A phenylalanine on one of the target's strands lay at the heart of this site, forming a hydrophobic patch with an isoleucine and a valine, bordered by charged side chains and a histidine-rich loop. The target was a KTSC domain-containing protein from Hyphomicrobiales, possibly a single domain of it, and the binder was a nanobody.

Target sequence: MSSDSHHGDTHHAYVIEIGDDTVGIVVRDEDNHFRFFASTHAFNALEQQRFRSPRAAQRAARKLIESRRGFSRAA

Starting nanobody: QVQLQESGGGLVQAGGSLRVSCAASGRTSSIIDYAWFRQAPGKEREFLAAMRVLGRTKYGDSVRGRFTISRDYAKNSVDLQLDGLRPEDTAVYYCAARQFYSSSLSESKYDYWGQGTQVTVSS

This is the structural model for those sequences.
């Protein structure tokens, strides 16, 4: 299924969004991991990490913004 | 499948300026960043400047403050402005590109290279 719908090409960069907001991009490195580059200073901390996928970077970005708002998601 | 072509080299007097340009063609959407290098006769290639992700730039120590890398979106080129030229800047100037991120700026990390453009600075 997935191999035919996006195929022939390996994507080297992906835009990372939370909701409708772009928060950065990830770029593929030589080891098939992704490095994050922030569009705003709020996400600069993610630039020190390597991610296995664009989705992993998005989850980290979401977690970072949630921790900065000072309340639990369970609330 | 990426081709790079430099232009803008030539002969200039010491203290003068030149602008060299790098036009990219082919599968350029996969390029992560561009760099400029130079090589004088009998010397190793030297890193000069890079245009990196999100337009971030880096410069080699020997050219910081004199050379400026920029992107010209209208011409789809990556340019290097060479100011305050000295005879020791005489070299072949090369454009390079790569498809994978690396923190290293070593020439070994670049996959695509142009043929080079000669810059000659007379005293």
């Amino acid at each position: 299924m997935s191999s035919d719908s996006h195929h022939g090409d390996t994507h080297h960069a992906y835009v990372i969004e939370i909701g409708d907001d772009t928060v950065g991009i990830v770029v593929r490195d030589e080891d098939n991991h992704f490095r994050f580059f922030a569009s705003t200073h709020a996400f600069n901390a993610l630039e020190q990490q390597r991610f296995r996928s664009p989705r992993a970077a998005q989850r980290a970005a979401r977690k970072l913004i949630e921790s900065r708002r000072g309340f639990s998601r369970a609330a | 499948q990426v081709q790079l072509q430099e232009s803008g080299g030539g002969l200039v007097q010491a203290g003068g300026s030149l602008r060299v340009s790098c036009a990219a063609s082919g599968r350029t959407s996969s390029i992560i960043d561009y760099a400029w290098f130079r090589q004088a006769p009998g010397k190793e290639r030297e890193f000069l400047a890079a245009m990196r992700v999100l337009g971030r730039t880096k410069y080699g120590d020997s050219v910081r403050g004199r050379f400026t890398i920029s992107r010209d979106y209208a011409k789809n080129s990556v340019d290097l402005q060479l100011d305050g030229l000295r005879p020791e800047d005489t070299a072949v100037y090369y454009c390079a590109a790569r498809q994978f991120y690396s923190s290293s700026l070593s020439e070994s990390k670049y996959d695509y290279w142009g043929q080079g453009t000669q810059v000659t600075v007379s005293s």

All structures and binding effects were computed by a model, and none was measured. Residues are numbered sequentially along each chain, without an antibody numbering scheme. Each variant was made from, and compared with, the best design so far, called the baseline.

## Variant 1: Tyr101 and Lys109

The nanobody received tryptophan in place of Tyr101 and arginine in place of Lys109, both in CDR3. Tyr101 had rested against the target's Val27, Asp29, Arg35 and Phe37 and shared a backbone hydrogen bond with Arg28, while Lys109 had formed a salt bridge with target Glu30.

Predicted binding was about the same, and the baseline stayed. Both new residues reproduced the old contacts, probably because one remained aromatic and the other positively charged.

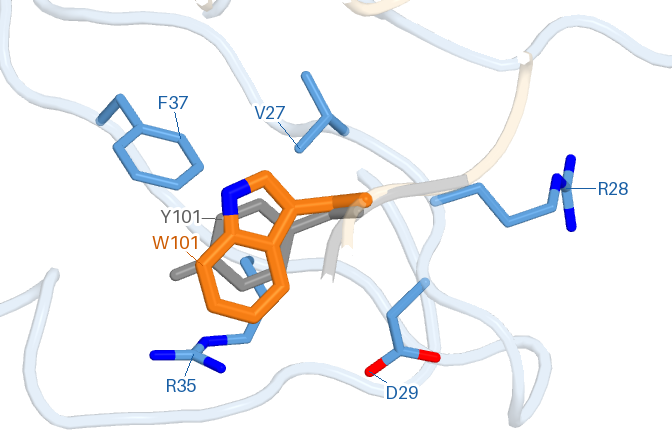
Tryptophan (orange) in place of Tyr101 (gray), with target Val27, Arg28, Asp29, Arg35 and Phe37 in blue. Dashes in these pictures mark polar contacts in a single prediction; the text goes by what most predictions agree on, which may be fewer bonds.

## Variant 2: Arg52 and Phe100

This variant had leucine in place of Arg52 in CDR2 and glycine in place of Phe100 in CDR3. Arg52 had no stable partner on the target, whereas Phe100 had lain against target His12, Arg28, Asp29 and Glu30.

The pair was predicted to bind far worse and was dropped. The model could not place the nanobody with confidence. Losing the ring and loosening the backbone with glycine was a plausible cause, although this variant could not separate the two replacements.

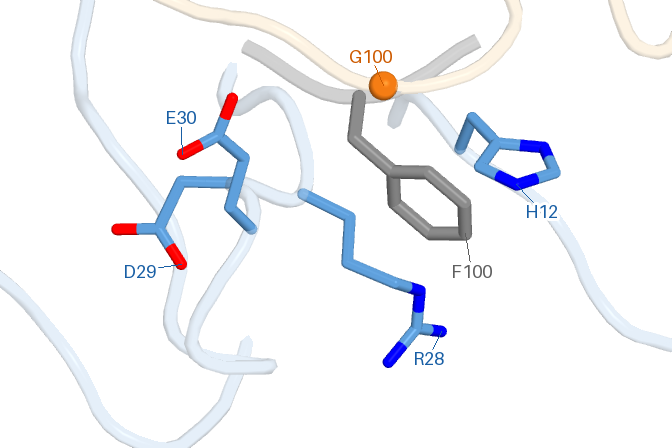
Glycine in place of Phe100, with target His12, Arg28, Asp29 and Glu30.

## Variant 3: Ser30 and Tyr101

Glycine in place of Ser30, a CDR1 residue touching target His12, was combined with methionine in place of Tyr101, whose ring met target Val27 and Phe37.

A large predicted loss ruled the combination out, and no reliable binding arrangement emerged. Methionine is hydrophobic but flexible, and it may have been a poor substitute for a flat ring, though the glycine could also have contributed.

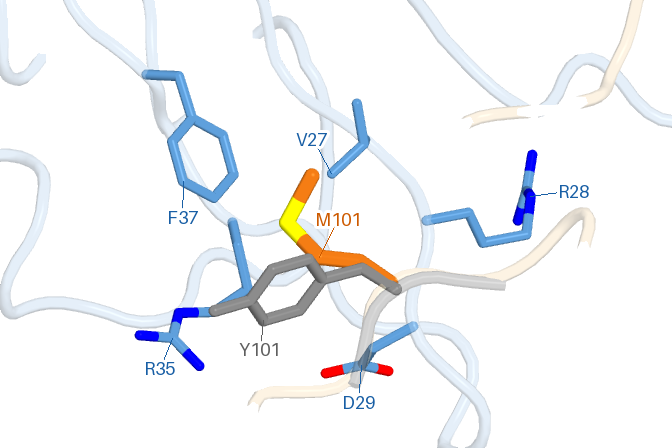
Methionine in place of Tyr101, overlaid on the earlier design's pose, with target Val27, Arg28, Asp29, Arg35 and Phe37.

## Variant 4: Phe100

Serine in place of Phe100 was the only replacement, removing the CDR3 ring that contacted target His12 and the stretch from Arg28 to Glu30.

It was expected to hurt severely and was not kept. The nanobody's position became uncertain, and this time the effect belonged to position 100 alone. A small polar side chain apparently could not supply the broad packing surface of phenylalanine.

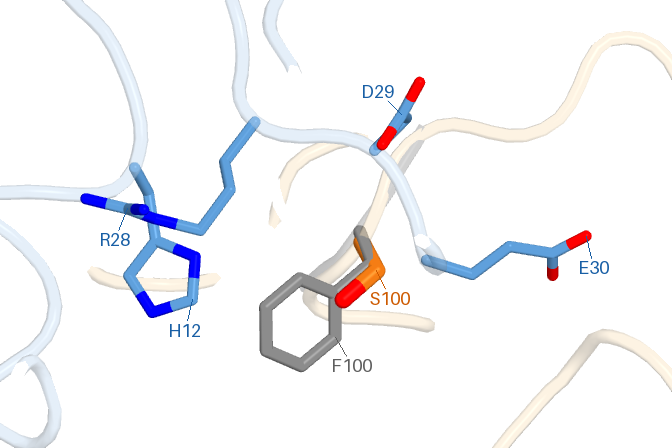
Serine in place of Phe100, beside target His12, Arg28, Asp29 and Glu30.

## Variant 5: Arg27 and Arg56

Lysine went in place of Arg27 in CDR1, and isoleucine in place of Arg56 in CDR2. Arg27 had paired with target Asp9. Arg56 had leaned on target Phe37, hydrogen-bonded to the backbone of Ala38 and formed a salt bridge with Glu47.

The variant was predicted to bind much worse, so the baseline held. No trustworthy complex was obtained. Lysine preserved a charge while isoleucine gave up both charge and side-chain hydrogen bonding, making position 56 the likelier, but unproven, cause.

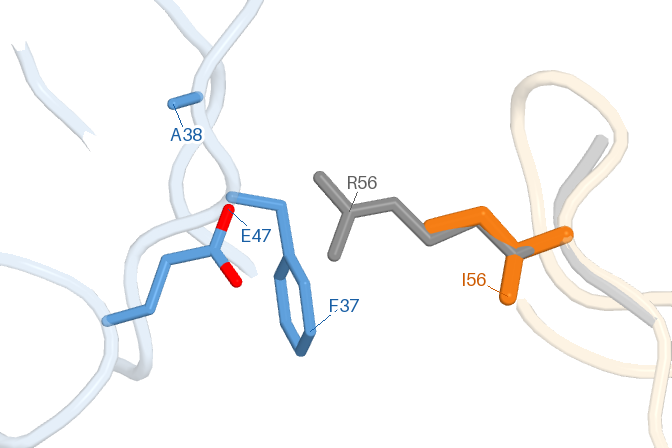
Isoleucine in place of Arg56, superimposed on the earlier design's pose, with target Phe37, Ala38 and Glu47.

## Variant 6: Ile32 and Ser103

The replacements were valine in place of Ile32 in CDR1 and aspartate in place of Ser103 in CDR3. Ile32 had touched target His12 and Val27, and Ser103 had made no lasting contact.

Together they brought a predicted gain and became the new baseline. Val32 retained the isoleucine's partners, while Asp103 formed a salt bridge with target Arg35. That added charge pair was the likeliest explanation, although neither replacement was tested alone.

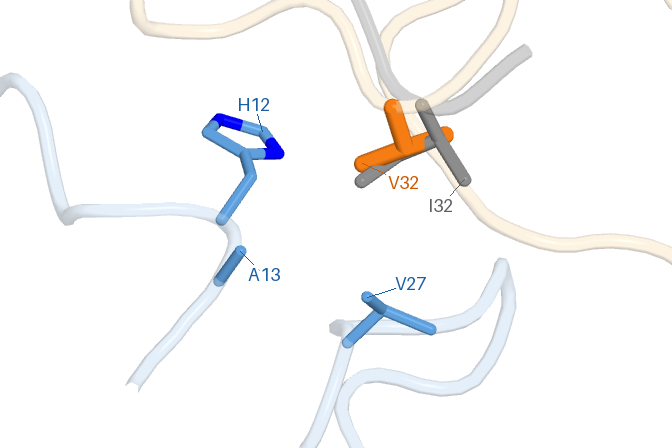
Valine in place of Ile32, with target His12, Ala13 and Val27.

## Variant 7: Leu54

In CDR2, asparagine was put in place of Leu54, which had sat on target Ile25 and Phe37.

The predicted loss was large, and leucine stayed. The model no longer settled on a convincing complex. Asparagine is close to leucine in size, so polarity was the probable problem: an amide pressed against hydrophobic side chains gives up water without gaining hydrogen bonds.

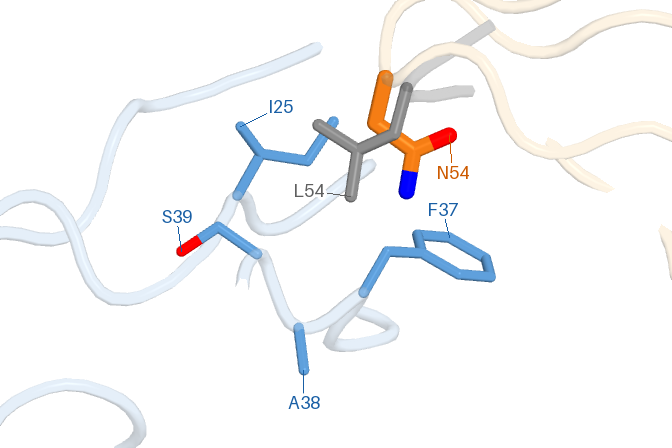
Asparagine in place of Leu54, with target Ile25, Phe37, Ala38 and Ser39.

## Variant 8: Arg52

Leucine in place of Arg52 now appeared on its own, at a CDR2 position with no consistent target contact.

It was expected to help and joined Val32 and Asp103 in the baseline. Leu52 did not steadily engage the target either. Elsewhere, the nanobody's Ser102 gained a hydrogen bond to target Glu30, while its Ser30 and Tyr101 lost their packing against target His12 and Asp29, respectively. These shifts did not clearly explain the gain, which may have come indirectly through loop shape. The result also pointed to Gly100 as the liability in variant 2.

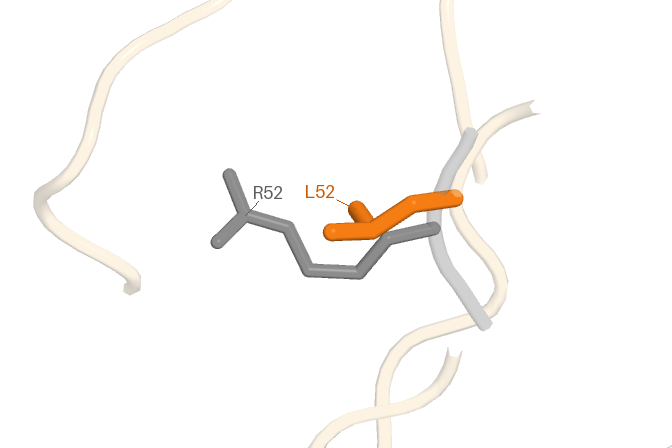
Leucine in place of Arg52, with no target residue near enough to be drawn.

## Variant 9: Tyr101

Serine in place of Tyr101 altered the CDR3 residue that lay against target Val27, Arg35 and Phe37 and bonded through its backbone to Arg28.

This variant was predicted to bind far worse and was discarded. Its placement on the target was unreliable. Serine offers the same backbone groups and also has a hydroxyl, so the missing aromatic ring was probably what mattered, consistent with the earlier tolerance of tryptophan.

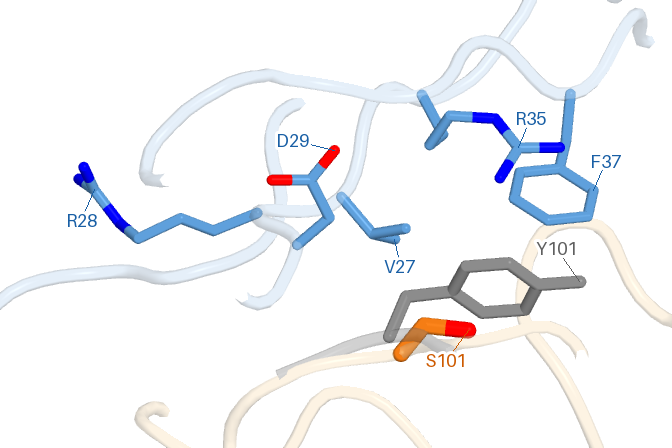
Serine in place of Tyr101, overlaid on the earlier design's pose, with target Val27, Arg28, Asp29, Arg35 and Phe37.

## Variant 10: Ser30

Glycine in place of Ser30 was tested singly. In the current baseline, this CDR1 serine only grazed target His12.

The prediction was essentially unchanged, and serine was retained. Gly30 brushed target Thr10 and His12, suggesting that the side chain had contributed little. By inference, methionine at position 101 had been the main problem in variant 3.

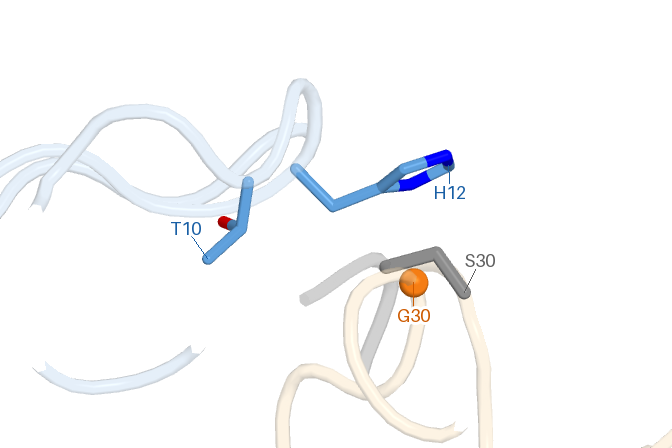
Glycine in place of Ser30, near target Thr10 and His12.

## Variant 11: Arg56

Leucine in place of Arg56 changed the CDR2 side chain that linked target Phe37, the Ala38 backbone and Glu47.

The replacement was expected to hurt greatly and was rejected. No dependable bound structure remained. Leucine might still pack against a ring, but it can form neither a salt bridge nor a side-chain hydrogen bond. As with isoleucine earlier, hydrophobicity alone seemed insufficient here.

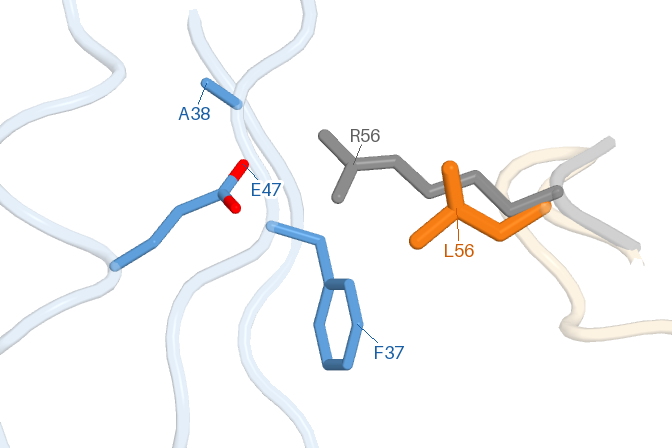
Leucine in place of Arg56, superimposed on the earlier design's pose, with target Phe37, Ala38 and Glu47.

## Variant 12: Val53

Phenylalanine in place of Val53 enlarged a CDR2 residue nestled against target Ile25, Val27 and Phe37.

The variant was predicted to bind worse, leaving the baseline as it was. Phe53 reached the same target residues, but the hydrogen bond from nanobody Ser102 to target Glu30 disappeared. The extra bulk found no new partners and may have nudged the rest of the interface out of position.

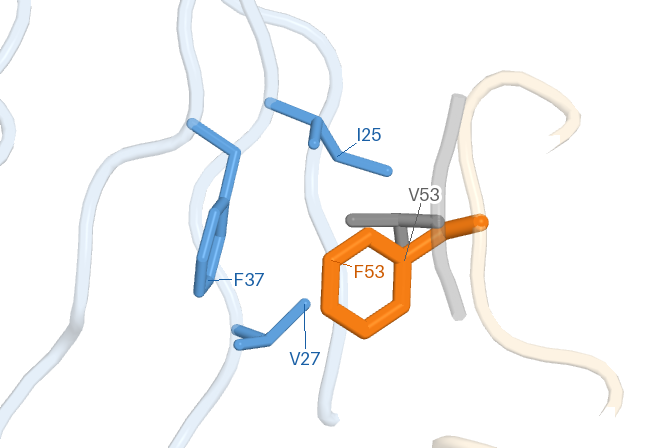
Phenylalanine in place of Val53, with target Ile25, Val27 and Phe37.

## Variant 13: Leu54 and Asp103

This variant carried phenylalanine in place of Leu54 and histidine in place of Asp103. The CDR2 leucine had contacted target Ile25, Phe37 and Ser39, and the CDR3 aspartate had paired with target Arg35.

The result was a large predicted loss, and neither was adopted. Phe54 extended its contacts to target Gly24 and Ala38, but His103 held no steady partner. Target Glu30 also lost its hydrogen bond from nanobody Ser102 and its packing with Lys109. Wider contact in CDR2 apparently did not offset the CDR3 losses, though the larger ring might itself have been harmful.

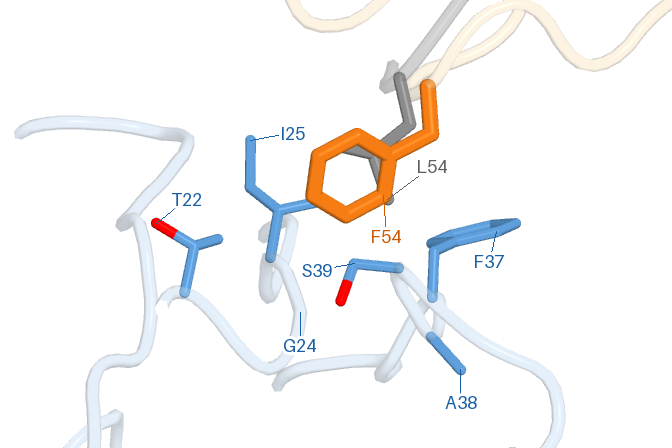
Phenylalanine in place of Leu54, with target Thr22, Gly24, Ile25, Phe37, Ala38 and Ser39.

## Variant 14: Ser102

Threonine in place of Ser102 added a methyl group to the CDR3 residue hydrogen-bonded to target Glu30.

The predicted effect was roughly neutral, so serine stayed. Thr102 rested against Glu30 without the hydrogen bond. Either packing compensated for the bond, or the bond had been worth little.

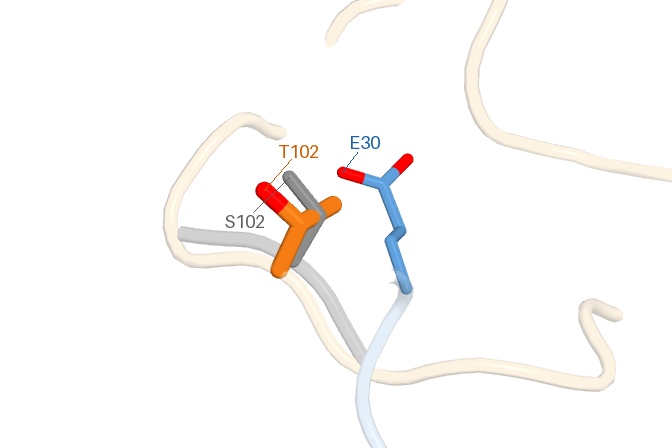
Threonine in place of Ser102, beside target Glu30.

## Variant 15: Arg27

Tyrosine was put in place of Arg27 in CDR1. Although this arginine had paired with target Asp9 at the start, it had no persistent contact in the baseline.

Predicted binding hardly moved, and the replacement was not carried forward. Tyr27 lay against target His7 and hydrogen-bonded to Thr10, while nanobody Ser102 lost its bond to target Glu30. The changes may have cancelled, or contacts near the target's possibly mobile N terminus may have counted for little.

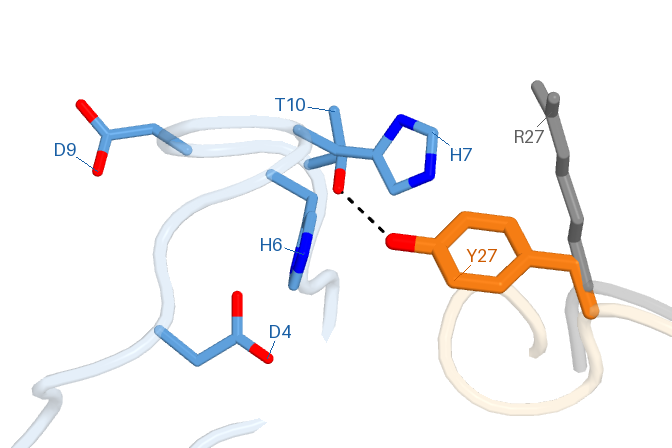
Tyrosine in place of Arg27, with target Asp4, His6, His7, Asp9 and Thr10.

## Variant 16: Ser30 and Tyr101

Leucine in place of Ser30 accompanied methionine in place of Tyr101. The serine had skimmed target His12, while the tyrosine had engaged target Val27, Arg28, Arg35 and Phe37.

The pair was predicted to bind far worse and was set aside. The model again gave no credible placement. Leucine's share was unknown, but the outcome matched every other variant lacking an aromatic ring at position 101.

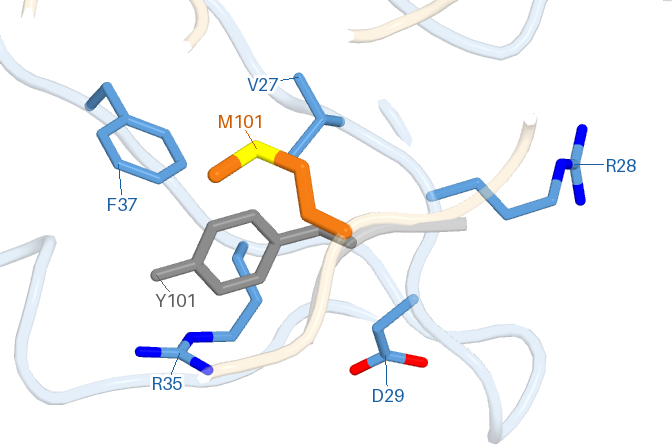
Methionine in place of Tyr101, laid over the earlier design's pose, with target Val27, Arg28, Asp29, Arg35 and Phe37.

## What the predictions favored

The best design was variant 8, with valine in place of Ile32, leucine in place of Arg52 and aspartate in place of Ser103. It was predicted to bind far better than the starting nanobody, and its interface was modelled with confidence.

Final nanobody: QVQLQESGGGLVQAGGSLRVSCAASGRTSSIVDYAWFRQAPGKEREFLAAMLVLGRTKYGDSVRGRFTISRDYAKNSVDLQLDGLRPEDTAVYYCAARQFYSDSLSESKYDYWGQGTQVTVSS

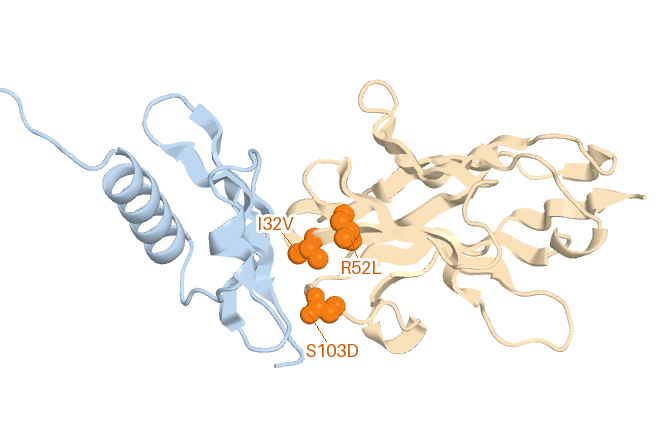
The whole final complex, with the target in pale blue, the nanobody in pale orange and the side chains that differ from the start as orange spheres.

The predictions favored a binder that covered the target's Ile25, Val27 and Phe37 with modest aliphatic side chains, as Val53 and Leu54 did, with Val32 alongside at target His12 and Val27. They also favored aromatic residues in CDR3: phenylalanine at position 100, against target His12 and Arg28 to Glu30, and tyrosine or tryptophan at 101, against Val27, Arg35 and Phe37.

Around that core, the preferred design matched charges, pairing its Arg56 with target Glu47, Asp103 with target Arg35 and Lys109 with target Glu30. Leucine was favored over arginine at position 52 despite making no steady contact, while binder positions 27, 30 and 102 each accepted a replacement without predicted benefit.

The changes to avoid, by these predictions, were removing the ring at binder position 100 or 101, making 54 polar, enlarging 53 to an aromatic and exchanging Arg56 for an aliphatic residue. Enlarging 54 while giving up the aspartate at 103 was also strongly disfavored.